Study Guide: A Nanobody Loop on a Cyclophilin-Like Domain

The surface to picture is a patch of strands and loops on a TM1367-like domain of the cyclophilin family, from Pseudomonas. Much of it is greasy: I5, V10, V60, V62 and F68 lie on strands, with F57 and L113 on nearby loops. Glycines G59, G61 and G64 leave the backbone exposed between them, and Q63 and S112 add polar spots.

The binder is a nanobody, a single antibody domain that usually grips through three loops, CDR1, CDR2 and CDR3. Both chains are numbered sequentially from their first residue. Every structure and every binding outcome here is computed, judged by how well a model rates the interface, and none is measured.

Target sequence: MLVHISINEVRLLGGASEFNAISRAIRKCQVGAVIRLPLEIQRCNYGAFEVRCTTGFAGVGVQGDTVFIAYPESLRRTLPPYFSMPLETQSGSQFFLSAWQMDDLRVLLGDSLTMVLDVGEQR

Starting binder sequence: QVQLQESGGGLVQAGGSLRLSCAASGRTSSLEIMGWFRQAPGKEREFVATIRLSGGSAYYTDSVKGRFTISRDNAKNTVYLQMNSLKPDDTAVYYCAASDFVFFNYGGEEQYGYWGQGTQVTVSS

The two are predicted to dock like this:
Amino acid sequence: MLVHISINEVRLLGGASEFNAISRAIRKCQVGAVIRLPLEIQRCNYGAFEVRCTTGFAGVGVQGDTVFIAYPESLRRTLPPYFSMPLETQSGSQFFLSAWQMDDLRVLLGDSLTMVLDVGEQR
Amino acid sequence: QVQLQESGGGLVQAGGSLRLSCAASGRTSSLEIMGWFRQAPGKEREFVATIRLSGGSAYYTDSVKGRFTISRDNAKNTVYLQMNSLKPDDTAVYYCAASDFVFFNYGGEEQYGYWGQGTQVTVSS
């Protein structure tokens, strides 16, 4: 899985199985815990993607070589569906997550950030 | 385990300049970002400027763009805020803040885990 970051966009490039793993990680992560998913550091300058369940703050950011999403426990059950997809999802499919769609995405992304799930080839 | 110490505040006439300094000490090697917030009496604390410690990218609130410049000296673990063309509305306590991570929204107080005690800036008309 890869991450590309621009001024108003965080693009995750991966297979459907990797996005479903993020969905499961968000659902399972306990308050104060962190779930780490590896990235291909040689291809994107980031070595990991982390899911961080918090007591109240939310955002998308970087720490060292790690890209993370932080979300309050109140979103633990409402965020996972945005990352779920059928395993047969076509390579080249893109799913855009932005604040104007839903209030829970506004909590995570703020008013201006778009997250793109860019589906690649499955193995 | 990071301590921040501000200096350089004071009284200045409108149109004048001041330079604030913030020195970081302790476990500074993990710091990713440092910046400045300010709080005027009776108002909420607001974002002023921030700088990435790697690469030197700087971000400013709209009301200070073109007047304030944030810079860093990584060898001294210090950031500076050069404040030019000061206005009475710039009167506030200025706080240094730092974090070991960066949200893509640089202005949010929630990302900053370390705070200084503040330095008073007063701009007289």

The starting binder has no reliable modelled position on the target, so its contacts cannot be read. It serves as the first current lead.

1. Q: Three CDR3 substitutions arrive together: F103P, F104V and G108R. So if I introduce them, does predicted binding go down?

A: No, it goes up, and this variant becomes the current lead. There are no earlier contacts to compare. Now V104 sits against the target's I5, V10, V60, G61 and L113, and its backbone hydrogen-bonds with that of V60. P103 lightly meets V60 and G61, while R108 lies against G110. A compact, greasy valine plausibly suits this greasy patch, but the three substitutions cannot be ranked separately.

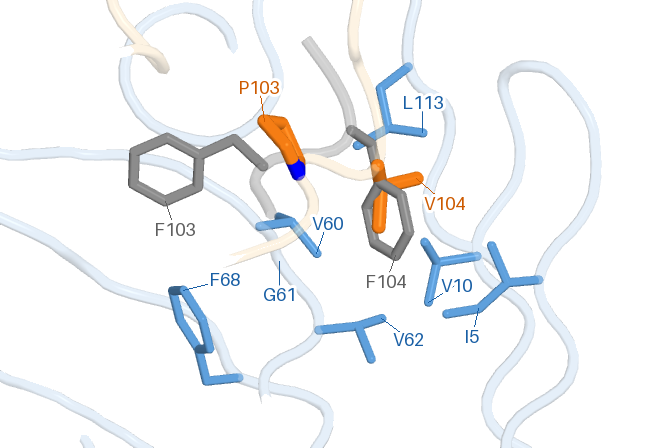
F103P and F104V near target residues I5, V10, V60, G61, V62, F68 and L113, with the old side chains gray, the new ones orange and the target's residues blue. Throughout, dashed lines are the polar contacts of just the one model drawn; the description keeps to bonds found in a majority of the models.

2. Q: Next come S99G and N105P, both in CDR3. Is complex formation with the target predicted to be favoured or disfavoured by the pair?

A: Favoured, by a large margin, and both carry forward. Residue 99 has no steady target contact before or after. At 105, asparagine's hydrogen bond to the target's S112 gives way to proline resting on L113. R108 also loses its contact with G110. Swapping a polar side chain for a nonpolar one beside a leucine may help, though that seems a small cause for so large a gain.

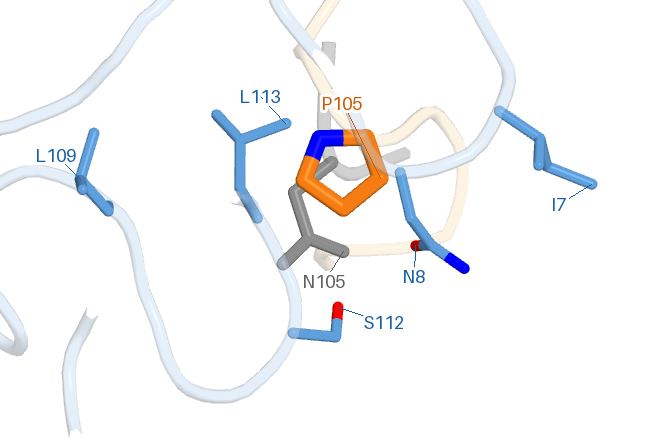
N105P near target residues I7, N8, L109, S112 and L113.

3. Q: This variant combines E32D in CDR1 with F101N and R108K in CDR3. Would it strengthen how the binder is predicted to grip the target?

A: No, it weakens the predicted grip severely, and the current lead stays. In the lead, E32 lies against the target's Q63 and its side chain hydrogen-bonds to the backbone of G64. F101 covers F57, G61, Q63 and F68, and R108's side chain bonds to the backbone of V107 and L108. With the substitutions, the model no longer places the binder reliably. Losing the aromatic ring at 101 is a likely contributor, but the variant doesn't isolate it.

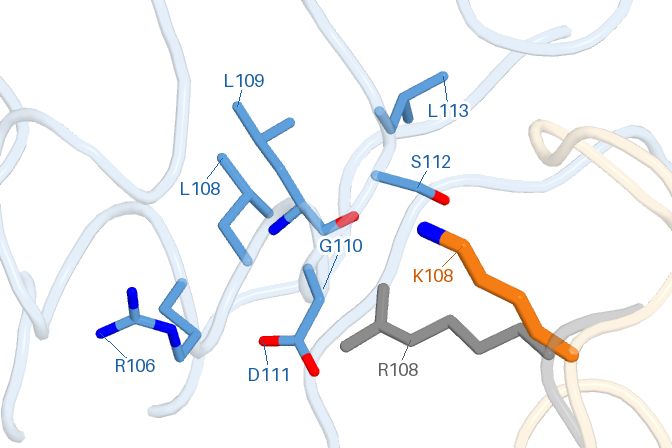
R108K, laid onto the earlier design's pose, near target residues R106, L108, L109, G110, D111, S112 and L113.

4. Q: Three more CDR3 substitutions are D100T, F101S and V104I. Should I expect them together to boost binding?

A: No, expect a decline; the current lead is kept. T100 retains the backbone hydrogen bond to Q63 that D100 makes. I104 keeps its pairing with V60 and even adds contacts with V10 and V62. S101, however, reaches only Q63 and F68, giving up F57 and G61. Serine's small, polar side chain probably covers this patch less well than phenylalanine, though the blame can't be assigned with certainty.

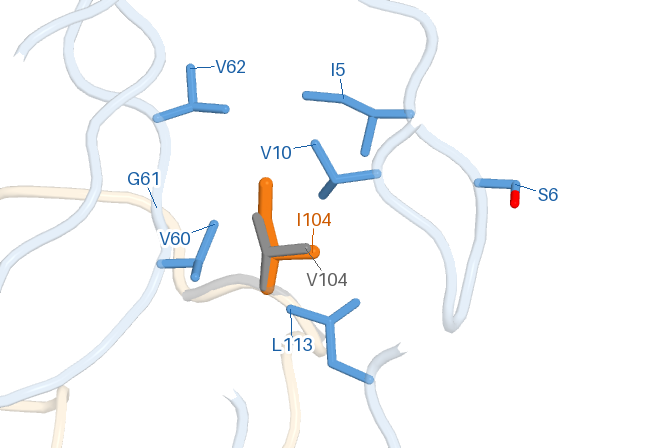
V104I near target residues I5, S6, V10, V60, G61, V62 and L113.

5. Q: Q111G is a single substitution near the end of CDR3. Does it improve predicted binding, or is it a liability?

A: It improves predicted binding and joins the current lead. Q111 had rested on the target's F57 and hydrogen-bonded through its side chain to the backbone of A58. G111 only grazes F57, but R108 now bonds to the A58 backbone and E110 lies against F57. F101 loses G61. Removing a bulky side chain may make room for these neighbours.

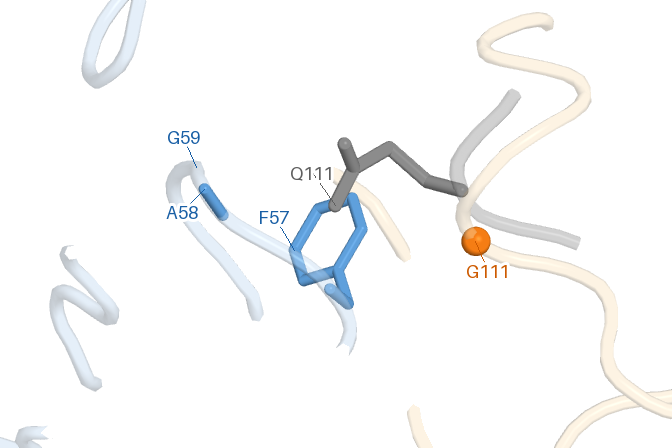
Q111G near target residues F57, A58 and G59.

6. Q: V104Y and E110M are both in CDR3. So if I introduce them together, does predicted binding go down?

A: Yes, it drops, and neither is kept. V104 touches I5, V60, G61 and L113 in the lead; Y104 keeps I5 and V60, gains V62, and loses G61 and L113. The backbone pairing with V60 survives. M110 makes only slight contact with G56 and F57, where E110 had rested on F57. Two other binder residues gain contacts, Y59 with I7 and P103 with F57, without rescuing the prediction. Tyrosine may simply be too large for valine's place.

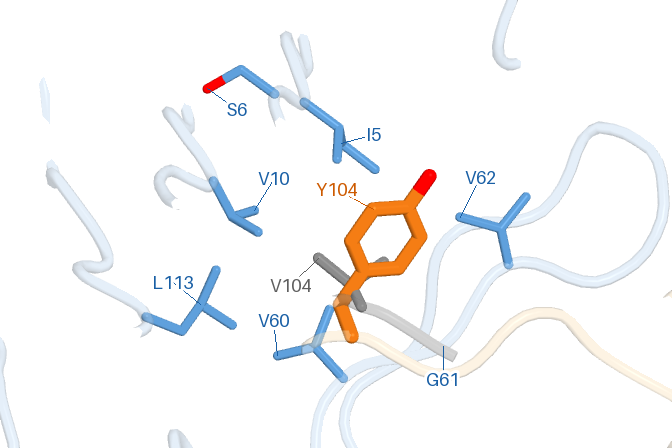
V104Y near target residues I5, S6, V10, V60, G61, V62 and L113.

7. Q: Consider D100E with P105L in CDR3. Is complex formation predicted to be favoured or disfavoured?

A: Strongly disfavoured, so the current lead remains. E100 keeps the backbone hydrogen bond to Q63. P105 lightly touches I7, N8 and S112; L105 shifts to equally light contact with L109, G110, S112 and L113. Elsewhere, R108 loses its bond to A58 and E110 leaves F57, while P103 gains F57 and V104 gains V10. The larger leucine may disturb the loop, but the pair is not separated.

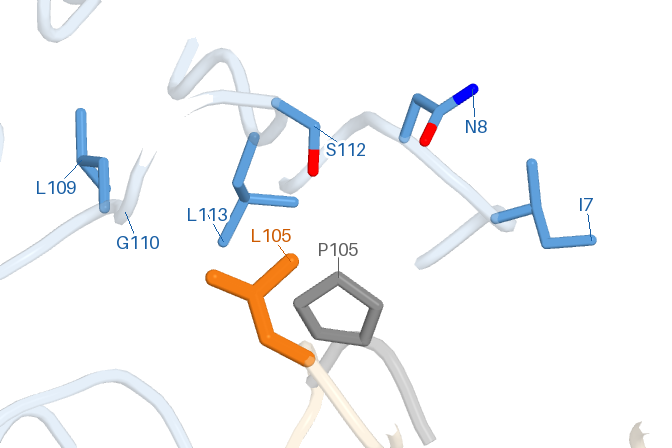
P105L near target residues I7, N8, L109, G110, S112 and L113.

8. Q: V102Y, P103F and R108L change three CDR3 positions at once. Would they strengthen the predicted grip?

A: No, they weaken it greatly, and the current lead is unchanged. In that lead, V102 pairs backbone to backbone with the target's V62, P103 lightly meets F57, V60 and G61, and R108's side chain bonds to the A58 backbone. The variant has no dependable modelled position. Leucine cannot replace arginine's side-chain hydrogen bond, which may be part of the problem.

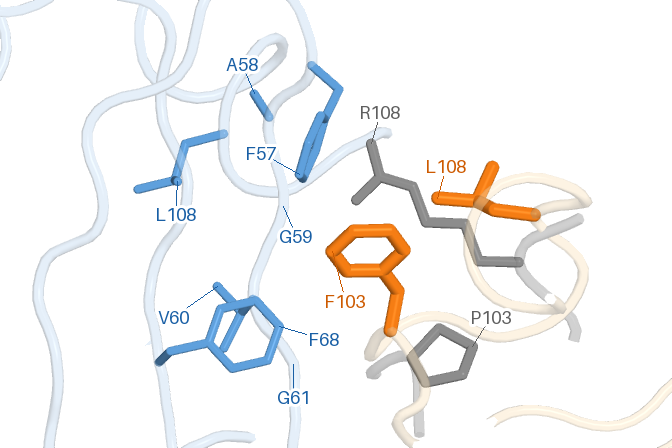
R108L and P103F near target residues F57, A58, G59, V60, G61, F68 and L108.

9. Q: Now V102Y stands alone. Should I expect it to boost binding?

A: No, expect a decline, and V102 stays in the current lead. The backbone pairing with V62 is preserved, and the tyrosine side chain adds contact with V62. The contacts therefore don't explain the loss. They do show that more contact need not mean a better prediction.

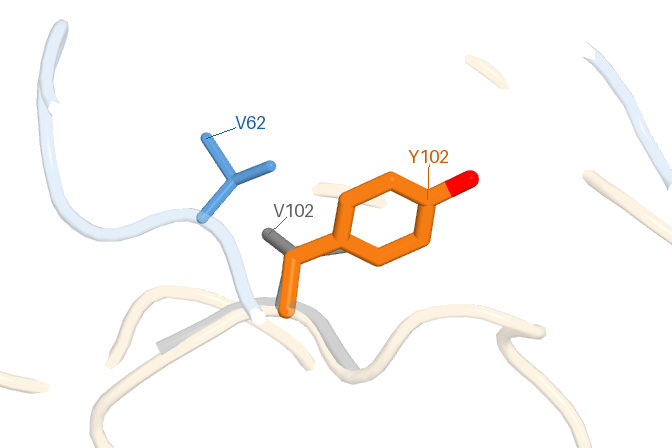
V102Y near target residue V62.

10. Q: R52Y in CDR2 joins F101W and P105L in CDR3. Does the set improve predicted binding, or is it a liability?

A: It's a serious liability, and nothing carries forward. R52 only brushes V62 and G64 in the lead, and P105 also makes light contacts. F101 is the more substantial residue, covering F57, Q63 and F68. None of these contacts can be read reliably in the variant. Tryptophan is aromatic too, but its extra size may not fit here; the combination leaves that open.

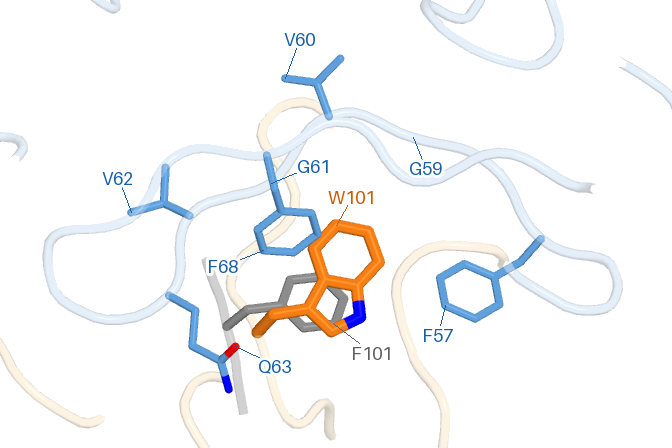
F101W near target residues F57, G59, V60, G61, V62, Q63 and F68.

11. Q: F101Y, E110Y and G111P fall within CDR3. So if I introduce all three, does predicted binding go down?

A: Yes, it drops sharply, and the current lead holds. F101 and E110 both rest on the target's F57, which G111 just touches; F101 also covers Q63 and F68. The variant gives no trustworthy position, so which substitution does the damage is unclear. Added bulk at 110 and 111 is one possible cause.

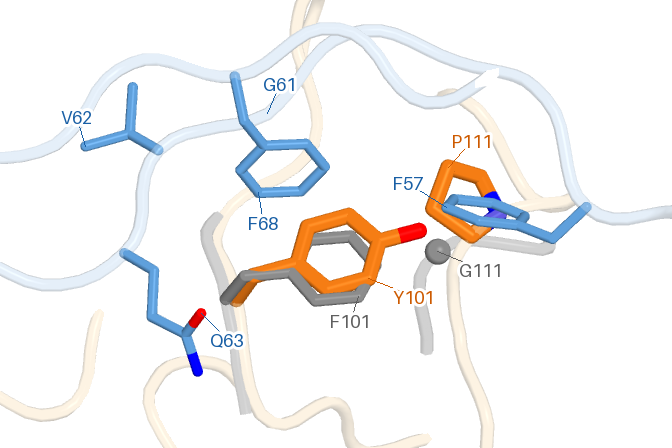
F101Y and G111P near target residues F57, G61, V62, Q63 and F68.

12. Q: D100A, F101W and P105V are introduced together in CDR3. Is complex formation predicted to be favoured or disfavoured?

A: Disfavoured, and heavily; the current lead is retained. D100's backbone bond to Q63, F101's cover over F57, Q63 and F68, and P105's light touches on I7, N8 and S112 can no longer be placed with confidence. The bulk of tryptophan is again a suspect, not a proven cause.

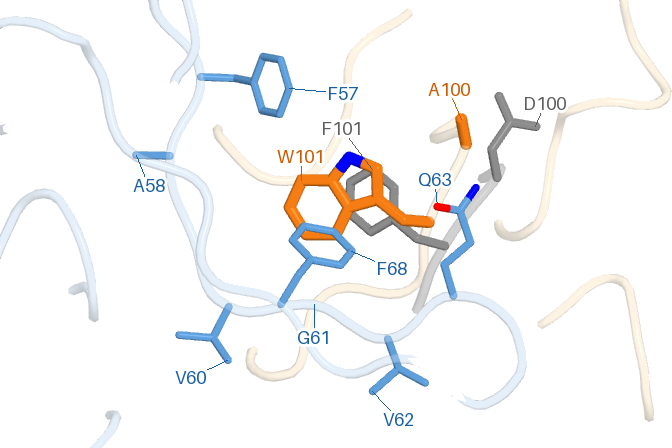
F101W and D100A near target residues F57, A58, V60, G61, V62, Q63 and F68.

13. Q: F101Y is tested by itself. Would it strengthen the predicted grip?

A: No, it weakens it markedly, so F101 stays in the current lead. Y101 still covers F57, Q63 and F68, and even adds G61. Yet R108 loses its bond to the A58 backbone and E110 loses F57. Tyrosine differs from phenylalanine by one polar hydroxyl group, which may be poorly suited to this largely greasy spot.

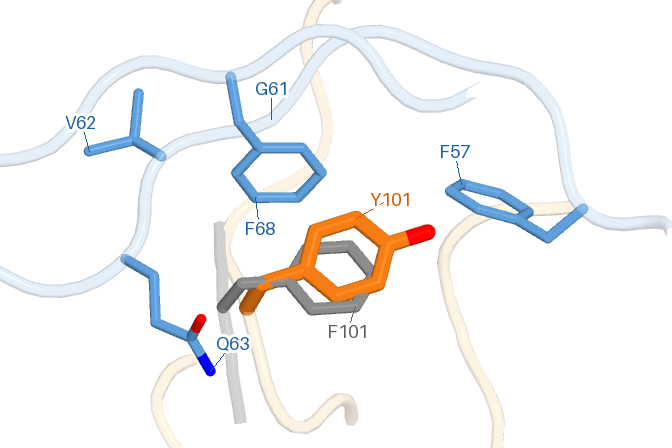
F101Y near target residues F57, G61, V62, Q63 and F68.

14. Q: P103F and P105N replace two CDR3 prolines. Should I expect a boost in binding?

A: No, expect a steep decline; both prolines remain in the current lead. P103 lightly meets F57, V60 and G61, and P105 touches I7, N8 and S112. The variant has no reliable modelled position. Such light contacts don't account for so large a loss, and the two substitutions are not separated.

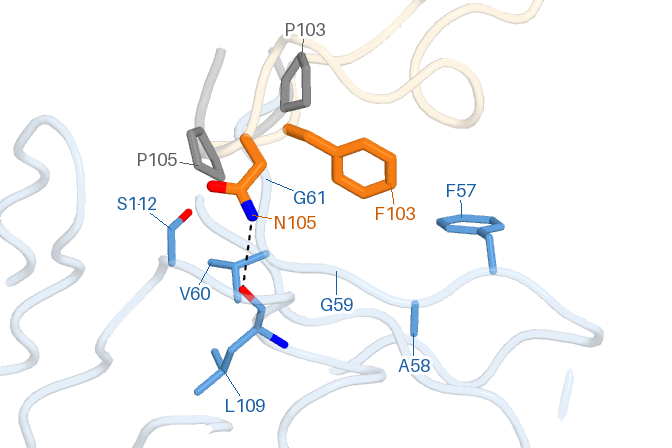
P103F and P105N near target residues F57, A58, G59, V60, G61, L109 and S112.

15. Q: E110M and G111P are neighbours in CDR3. Does the pair improve predicted binding, or is it a liability?

A: It's a major liability, and the current lead stands. E110 rests on F57, but M110 has no steady target contact. P111 takes up contact with F57, where G111 had only grazed it. In CDR1, E32 loses Q63. One contact with F57 thus replaces another, yet the prediction falls, perhaps because proline is bulkier than glycine.

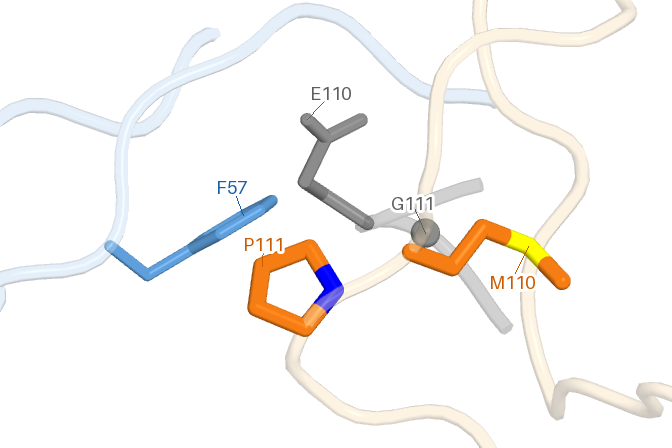
E110M and G111P near target residue F57.

The best design overall is the variant from question 5. It carries F103P, F104V, G108R, S99G, N105P and Q111G, and is predicted to bind far better than the starting binder.

Final binder sequence: QVQLQESGGGLVQAGGSLRLSCAASGRTSSLEIMGWFRQAPGKEREFVATIRLSGGSAYYTDSVKGRFTISRDNAKNTVYLQMNSLKPDDTAVYYCAAGDFVPVPYGREEGYGYWGQGTQVTVSS

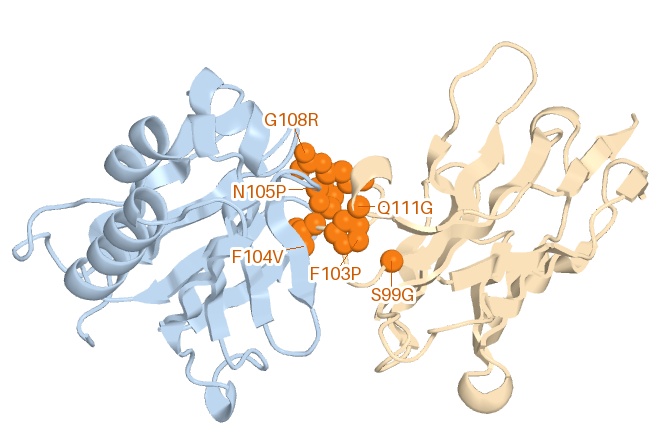
The whole final complex, with the target pale blue, the binder pale orange and the side chains that differ from the start shown as orange spheres.

What does this target want from a binder? The predictions favor a CDR3 that pairs its backbone with the target's strand at V60 and V62, through V104 and V102. Keep valine at both: V102Y loses by itself, while V104I and V104Y lose only in company. At 101, they favor phenylalanine over F57, Q63 and F68. Tyrosine fails there alone; serine, asparagine and tryptophan appear only in losing combinations.

Polar grips matter at the edges. R108 reaches the A58 backbone and E32 the G64 backbone; replacements at both appear only in losing combinations. D100 bonds through its own backbone, a bond that survives threonine and glutamate. E110 rests on F57, and its replacements also lose only in combinations.

Glycine at 111 is favored over glutamine, and proline there appears only in losing pairs or trios. Prolines at 103 and 105 are best kept, though their separate value is untested. Above all, avoid adding bulk or contacts for their own sake: V102Y and F101Y each gain a contact and are still predicted to bind worse.